# Reading the interface between a minibinder and holo-[acyl-carrier-protein] synthase

The surface that the binder covers on holo-[acyl-carrier-protein] synthase from Enterobacterales is built mostly of β-strands, bordered by loops and the end of a helix. Isoleucines and tyrosines lie there among polar and charged residues.

Target sequence: MSIIGIGTDIIEIDRIRKIFFQFGNKLAQKILSEKEWEKYIISLNKINFIAKKFAAKEAAVKALGTGINNGINFHQIEIYHDSLGKPNFCFLGNALKIFKEKRCKFAHISITDQKSYAYAIVILES

Starting minibinder, 66 residues: GGVSEQDVKEADFDKFINAQMKVLPSKEMQEEFLKLFEELRKTPLAPKVAKFVDKIIEATKKLAAQ

This is the structural model for those sequences.
């Protein structure tokens, strides 16, 4: 058992707010999976929803060590909450392929937001 | 399978710690990341992962206290 990668990210919520006011749902459409979109569209705080998902997906890409330029789309890094309410990843398509190539077995995620920022940490373990 | 970049490099743990501390310029950000790592530590982790997370918590606490 070993650490395959670690990623962290911080997203300024004001940056997401500006994108949302200028372009509406276009950022969400670009980064959210179909299941995440269903939750997003009924969310009462869409800006914080986007910010948290964006931070978590950026942290996951950093933990994989590939960046987005290796054919990973953010919709391939789906976040869900388990029966205990803890966030988890479902990796799809090329993101799943890379996860397996790196010999990862577990992904640990912690996400939060506060007034100005959304924060995420991802640890990938074999 | 391939060989993981993280499997063979203990010095890379120190590099990760130093890189994370450079992107957290305020004590508020450092304290928020500390809370995230402490929450992560409550998860069942393999011993090597737990030790790595404990090391990060310790380093982050030292910076936040300054």
């Amino acid at each position: 058992m070993s650490i395959i990668g670690i990623g962290t990210d911080i997203i300024e919520i004001d940056r997401i707010r500006k994108i949302f006011f200028q372009f509406g749902n276009k950022l969400a459409q670009k980064i959210l999976s179909e299941k995440e979109w269903e939750k997003y569209i009924i969310s009462l705080n869409k800006i914080n929803f986007i910010a948290k998902k964006f931070a978590a997906k950026e942290a996951a890409v950093k933990a994989l060590g590939t960046g987005i330029n290796n054919g990973i789309n953010f919709h391939q890094i789906e976040i869900y909450h388990d029966s205990l309410g803890k966030p988890n990843f479902c990796f799809l398509g090329n993101a799943l392929k890379i996860f397996k190539e790196k010999r990862c077995k577990f992904a640990h995620i912690s996400i939060t937001d506060q007034k100005s920022y959304a924060y995420a940490i991802v640890i990938l373990e074999s | 399978g391939g060989v993981s970049e993280q499997d063979v490099k203990e010095a890379d743990f120190d590099k990760f710690i130093n890189a994370q501390m450079k992107v957290l310029p305020s004590k508020e950000m450092q304290e928020e990341f500390l809370k995230l790592f402490e929450e992560l530590r409550k998860t069942p982790l393999a011993p090597k992962v737990a030790k790595f997370v404990d090391k990060i918590i310790e380093a982050t606490k030292k910076l936040a206290a300054q």

Every structure and binding outcome here comes from computation, with nothing measured in an experiment. Each variant makes one edit to the best design so far and is compared with it.

## The binder's N-terminal segment and second helix

What does p.Gly2Tyr do in the binder's opening strand? It is predicted to be neutral. An aromatic ring offers more surface than glycine, but neither the starting design nor this variant can be placed reliably on the target, so their contacts are uncertain.

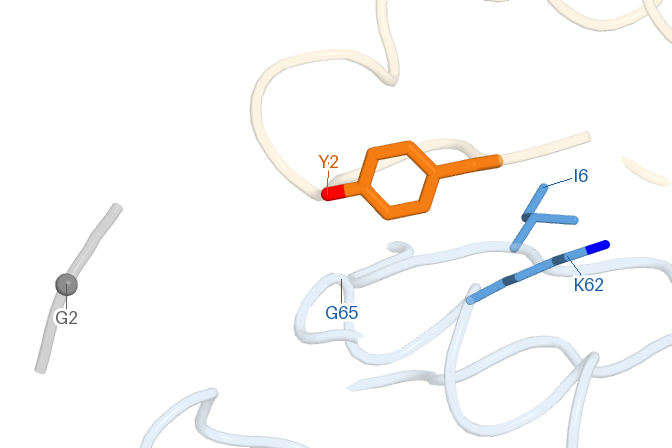
The p.Gly2Tyr edit near target Ile6, Lys62 and Gly65, with the old binder laid onto the new pose, the old residue gray, the new orange and the target's blue. Dashes in these pictures mark polar contacts in a single prediction; the text counts only contacts that most of the models share.

Does p.Asp7Glu, in the following loop, matter? The prediction is about the same. The side chain grows longer and keeps its charge, and the binder's position stays unresolved.

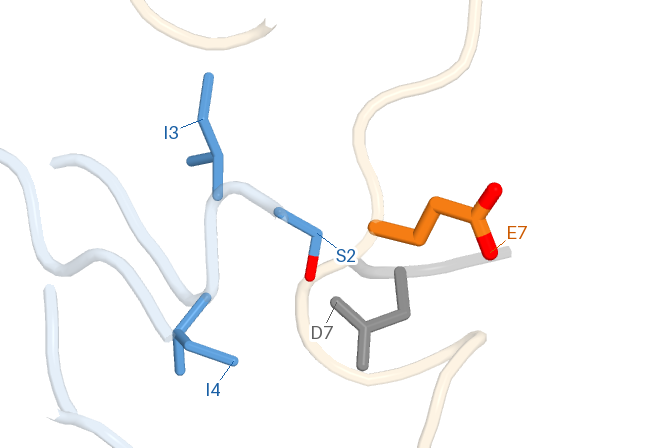
The p.Asp7Glu edit beside target Ser2, Ile3 and Ile4.

How does p.Glu32Tyr fare in the second helix? It comes out level in the prediction. Trading an acid for an aromatic ring yields no dependable placement.

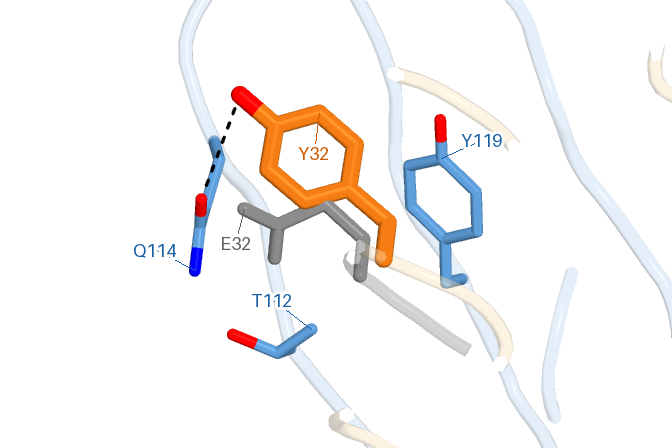
The p.Glu32Tyr edit with target Thr112, Gln114 and Tyr119.

What about p.Gly2Asn, a small amide in the opening strand? Like tyrosine here, it is predicted to be neutral, and the docking remains uncertain.

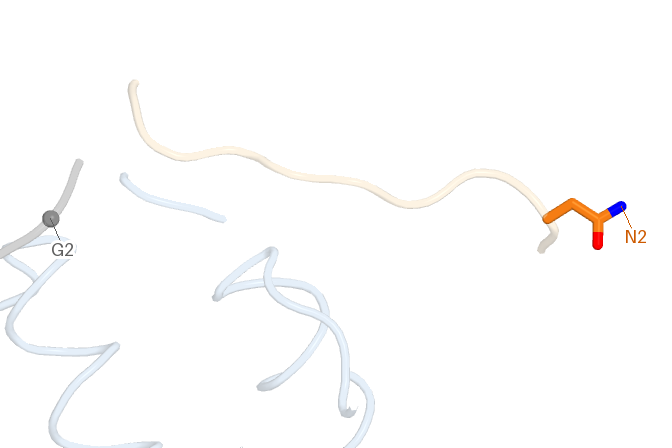
The p.Gly2Asn edit, with the old binder laid onto the new pose and no target residue near enough to draw.

Does p.Met29Tyr change things in the second helix? This variant is an equally ranked predicted binder. With either the flexible chain or the ring, the modelled complex is too doubtful to interpret.

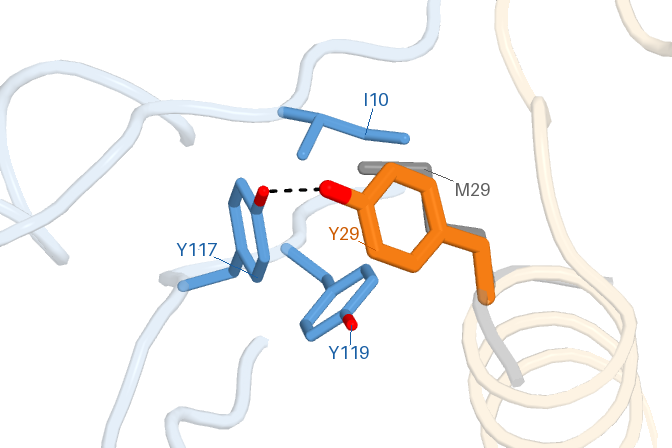
The p.Met29Tyr edit near target Ile10, Tyr117 and Tyr119.

What follows from p.Glu28Asn, one residue earlier? The edit is predicted to be harmless, with no benefit. A shorter, uncharged side chain does not settle where the binder sits.

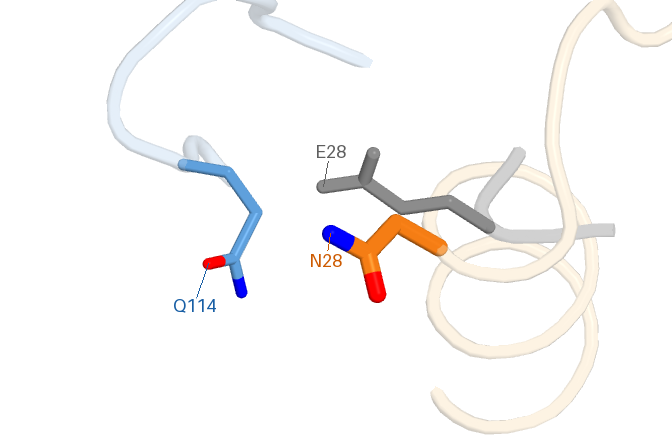
The p.Glu28Asn edit with target Gln114.

How does p.Asp7Thr, which removes a charge from the first loop, compare? It comes out about even in the prediction, again without a trustworthy pose. The starting design remains the best design so far.

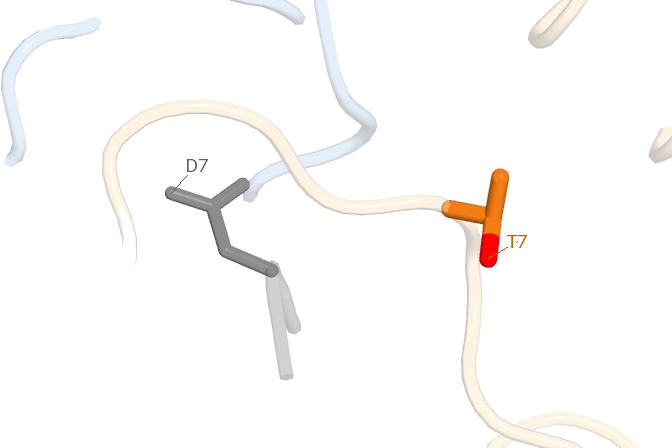
The p.Asp7Thr edit, with the old binder overlaid on the new pose and no target residue within drawing distance.

## The loop between the binder's second and third helices

What does p.Ala46Ser do in this loop? The variant is a better predicted binder, and the edit is carried forward. The binder now takes a well-defined position, with its Ser46 resting against target Met1 and hydrogen bonding to target Glu125. Unlike alanine's methyl, a hydroxyl can donate a hydrogen bond to a carboxylate, which plausibly helps anchor the loop.

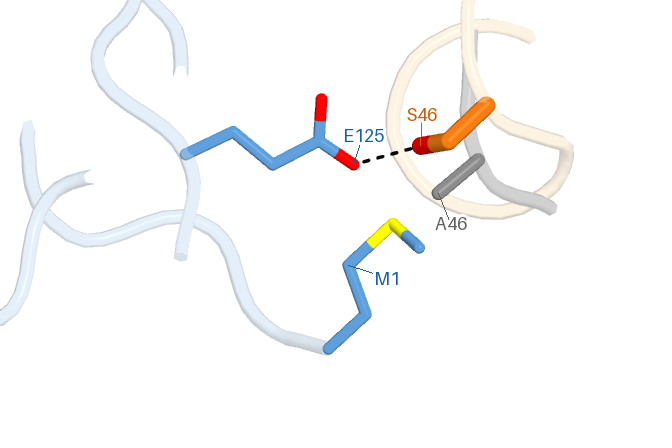
The p.Ala46Ser edit beside target Met1 and Glu125.

## The second helix and the target's strands

What happens when p.Glu32Gly removes a side chain from the second helix? The variant comes out far ahead in the prediction and becomes the best design so far. Binder Glu32 lies against target Gln114 and Tyr119, whereas Gly32 hydrogen bonds to Gln114 through its backbone.

The interface also shifts elsewhere. Binder Val8 gains a backbone pairing with target Ile3, binder Phe13 meets that same isoleucine, and binder Glu28 bonds to the backbone of target Ser116. Binder Leu24, Leu40 and Phe52 lose contact with target Ile10, Ile123 and Ile3, respectively. Glycine usually destabilizes a helix, but shedding bulk or charge may let this one seat more favorably. Tyrosine brings no such gain, though it is tried only in the unsettled starting design.

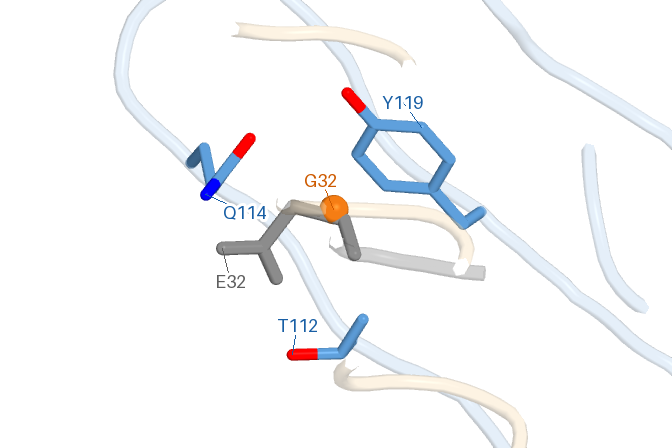
The p.Glu32Gly edit with target Thr112, Gln114 and Tyr119.

How does p.Leu36Lys fare, one helical turn along? It is predicted to be strongly deleterious. Binder Leu36 nestles among target Ser110, Ile111, Thr112, Tyr119, Ala120 and Ile121, and its backbone hydrogen bonds to Ser110. Lysine keeps only the contacts with Thr112 and Tyr119, and binder Leu40 comes away from target His108, Ser110 and Ile121. New contacts from binder Gln6 and Gln20 do not compensate. The likely problem is the cost of burying a charge in a largely nonpolar patch.

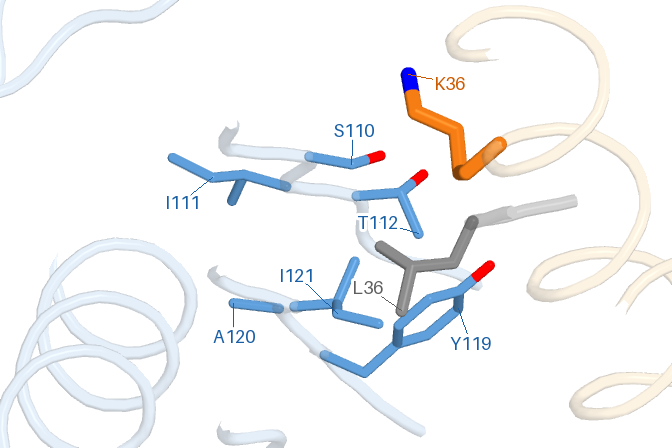
The p.Leu36Lys edit among target Ser110, Ile111, Thr112, Tyr119, Ala120 and Ile121.

What is the effect of p.Met29Trp, near the start of this helix? The result is a much poorer predicted binder. Both side chains touch target Ile10 and Tyr117, so the local contacts do not explain it. Farther away, target Ile3 loses its backbone pairing with binder Val8 and its contact with binder Phe13, meeting binder Phe52 instead. The bulky indole may shift the whole binder. Tyrosine's neutral result here comes from a design with no settled pose to disturb.

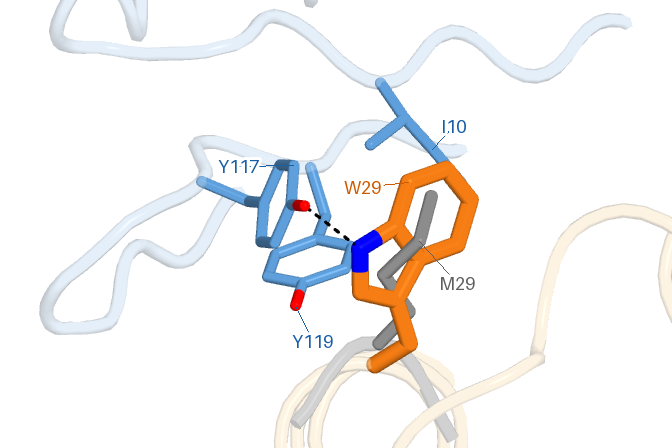
The p.Met29Trp edit near target Ile10, Tyr117 and Tyr119.

## Along the target's N-terminal strand

Does p.Val8Ala, in the binder's first loop, make a difference? It is predicted to be very harmful. Binder Val8 both presses against target Ile3 and pairs with its backbone, while alanine holds no consistent target contact. Binder Glu28 also loses its packing against target Ser116 and its backbone bond to target Tyr119. Gains by binder Gln20 at target Thr8 and binder Phe52 at target Ile3 do not offset this. Alanine has the same backbone groups as valine, so the branched side chain probably holds them in position to bond.

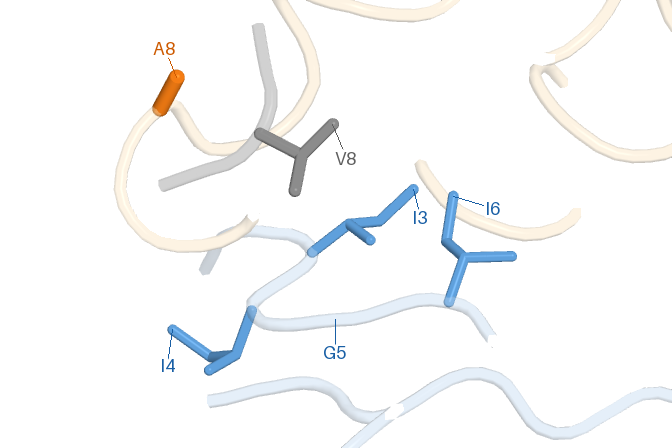
The p.Val8Ala edit alongside target Ile3, Ile4, Gly5 and Ile6.

What does p.Glu5Met do within the binder's strand? It is predicted to be beneficial, and it joins p.Glu32Gly/p.Ala46Ser in the best design so far. The backbone of binder Glu5 pairs with target Ile4, but that of Met5 pairs with target Ile6, suggesting a shift in how the strands align. Binder Gln6 and Lys48 gain hydrogen bonds to the backbones of target Lys62 and Met1, respectively, and binder Gln20 meets target Thr8. An uncharged side chain may suit this isoleucine-rich stretch, although the contact seen for methionine runs through its backbone.

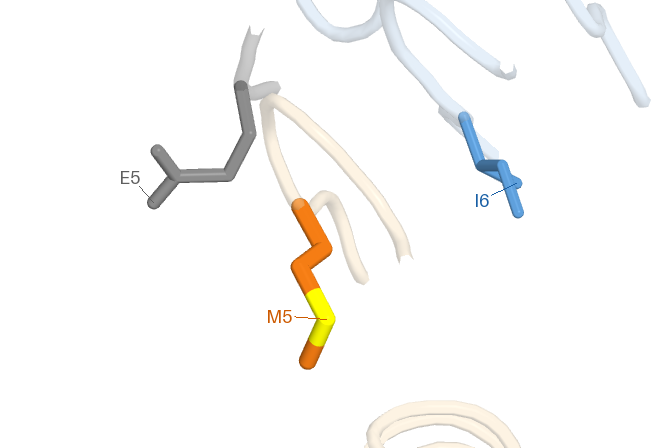
The p.Glu5Met edit beside target Ile6, with the old binder laid onto the new pose.

## Side chains of the binder's second helix and strand

How does p.Leu40His compare, late in the second helix? It comes out behind in the prediction. Binder Leu40 covers target His108, Ser110 and Ile121. Histidine keeps the first two and adds a hydrogen bond to Ser110, but gives up Ile121. Binder Leu36 also loses its backbone bond to target Ser110, and binder Leu45 and Val49 part from target His108. The new polar bond apparently cannot repay the contacts lost around it.

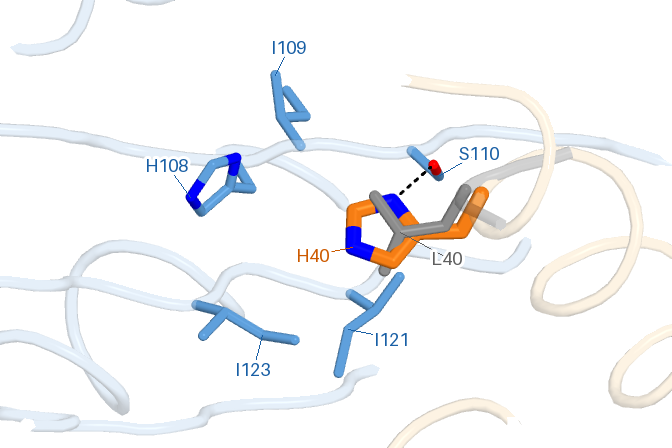
The p.Leu40His edit with target His108, Ile109, Ser110, Ile121 and Ile123.

What comes of p.Gln6Val, at the end of the binder's strand? It is predicted to be neutral and is not kept. Binder Gln6 hydrogen bonds to the backbones of target Lys62 and Ala63 and lies against target Gly65, whereas valine only grazes this region. Meanwhile, binder Phe33 gains contact with target Ile10 and Tyr119, and binder Leu40 with target Ile109, which may balance the loss.

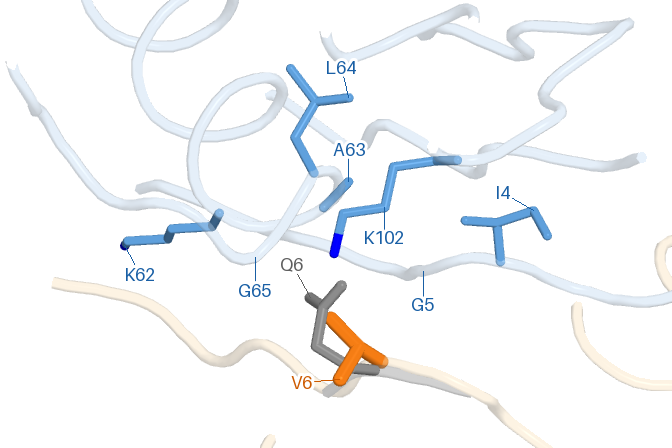
The p.Gln6Val edit near target Lys62, Ala63, Leu64 and Gly65.

What does p.Leu36Met do in the middle of the second helix? The edit is predicted to be harmless but offers no advantage, so leucine stays. Methionine retains the backbone bond to target Ser110 and the packing against target Ser110, Tyr119, Ala120 and Ile121. It loses target Ile111 and Thr112, though binder Lys35 picks up the latter. Methionine and lysine are both long and flexible, so their different outcomes suggest that nonpolar character matters more here than exact shape.

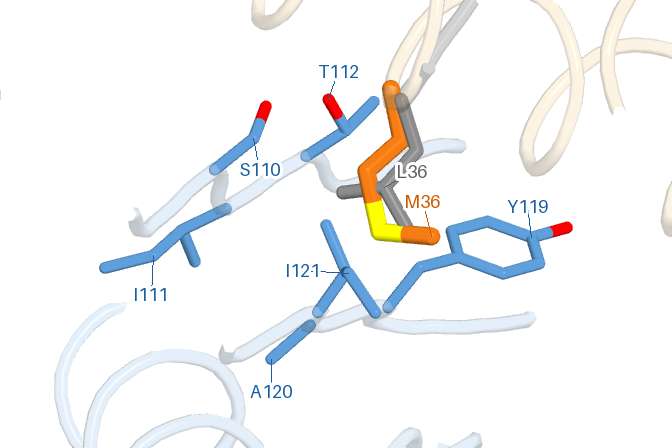
The p.Leu36Met edit among target Ser110, Ile111, Thr112, Tyr119, Ala120 and Ile121.

Does p.Gln6Arg, a positive charge on the binder's strand, alter the picture? It comes out level in the prediction, and glutamine stays. Arginine still rests on target Gly65 but lacks the bonds to target Lys62 and Ala63. Together with the valine variant, this suggests that those bonds are dispensable.

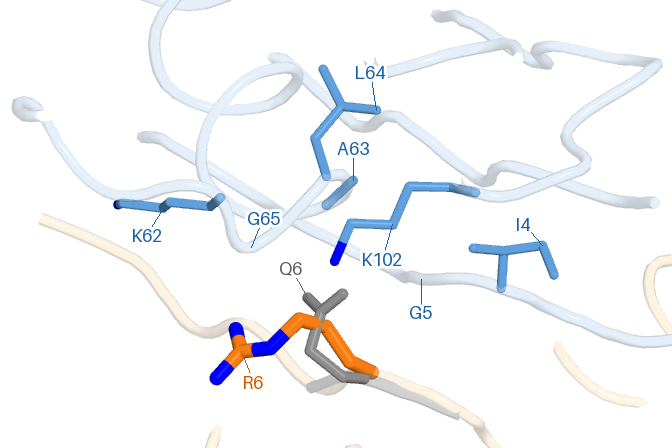
The p.Gln6Arg edit near target Lys62, Ala63, Leu64 and Gly65.

## The whole interface

The best design overall carries p.Glu5Met/p.Glu32Gly/p.Ala46Ser. It is a far better predicted binder than the start, and its interface is modelled with confidence.

Final sequence: GGVSMQDVKEADFDKFINAQMKVLPSKEMQEGFLKLFEELRKTPLSPKVAKFVDKIIEATKKLAAQ

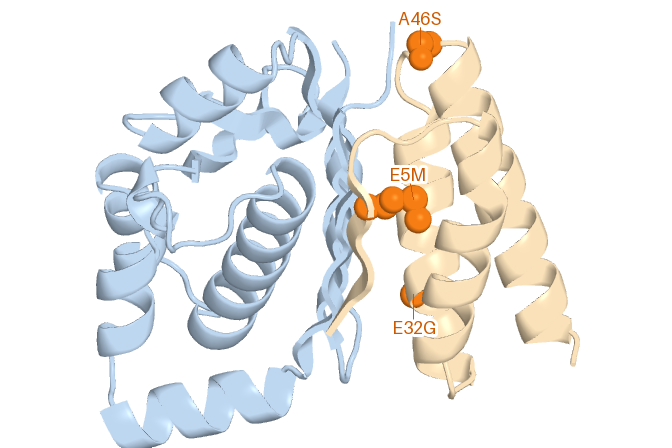
The final complex, with the target pale blue, the binder pale orange and p.Glu5Met/p.Glu32Gly/p.Ala46Ser marked by orange spheres.

The predictions favor a binder that pairs backbone to backbone with the target's N-terminal stretch. Binder Gly1, Val3, Met5, Asp7 and Val8 meet target Ile10, Thr8, Ile6, Ile4 and Ile3, in that order. Methionine is preferred to glutamate at binder position 5 and valine to alanine at position 8, while position 6 accepts polar, nonpolar or positively charged side chains.

Across the face of the strands, they favor nonpolar residues over target Ser110 and Ile121: leucine or methionine at binder position 36, and leucine at 40. Binder Phe13, Phe16, Phe33, Phe37, Val49 and Phe52 extend this modelled packing, though no variant tests them. Small residues are favored at two other binder positions, with Gly32 next to target Gln114 and Ser46 offering its hydroxyl to target Glu125.

The changes to avoid in the binder, according to the predictions, are a charged lysine at position 36, a polar histidine at 40, a bulky tryptophan in place of Met29 and the trimming of Val8 to alanine.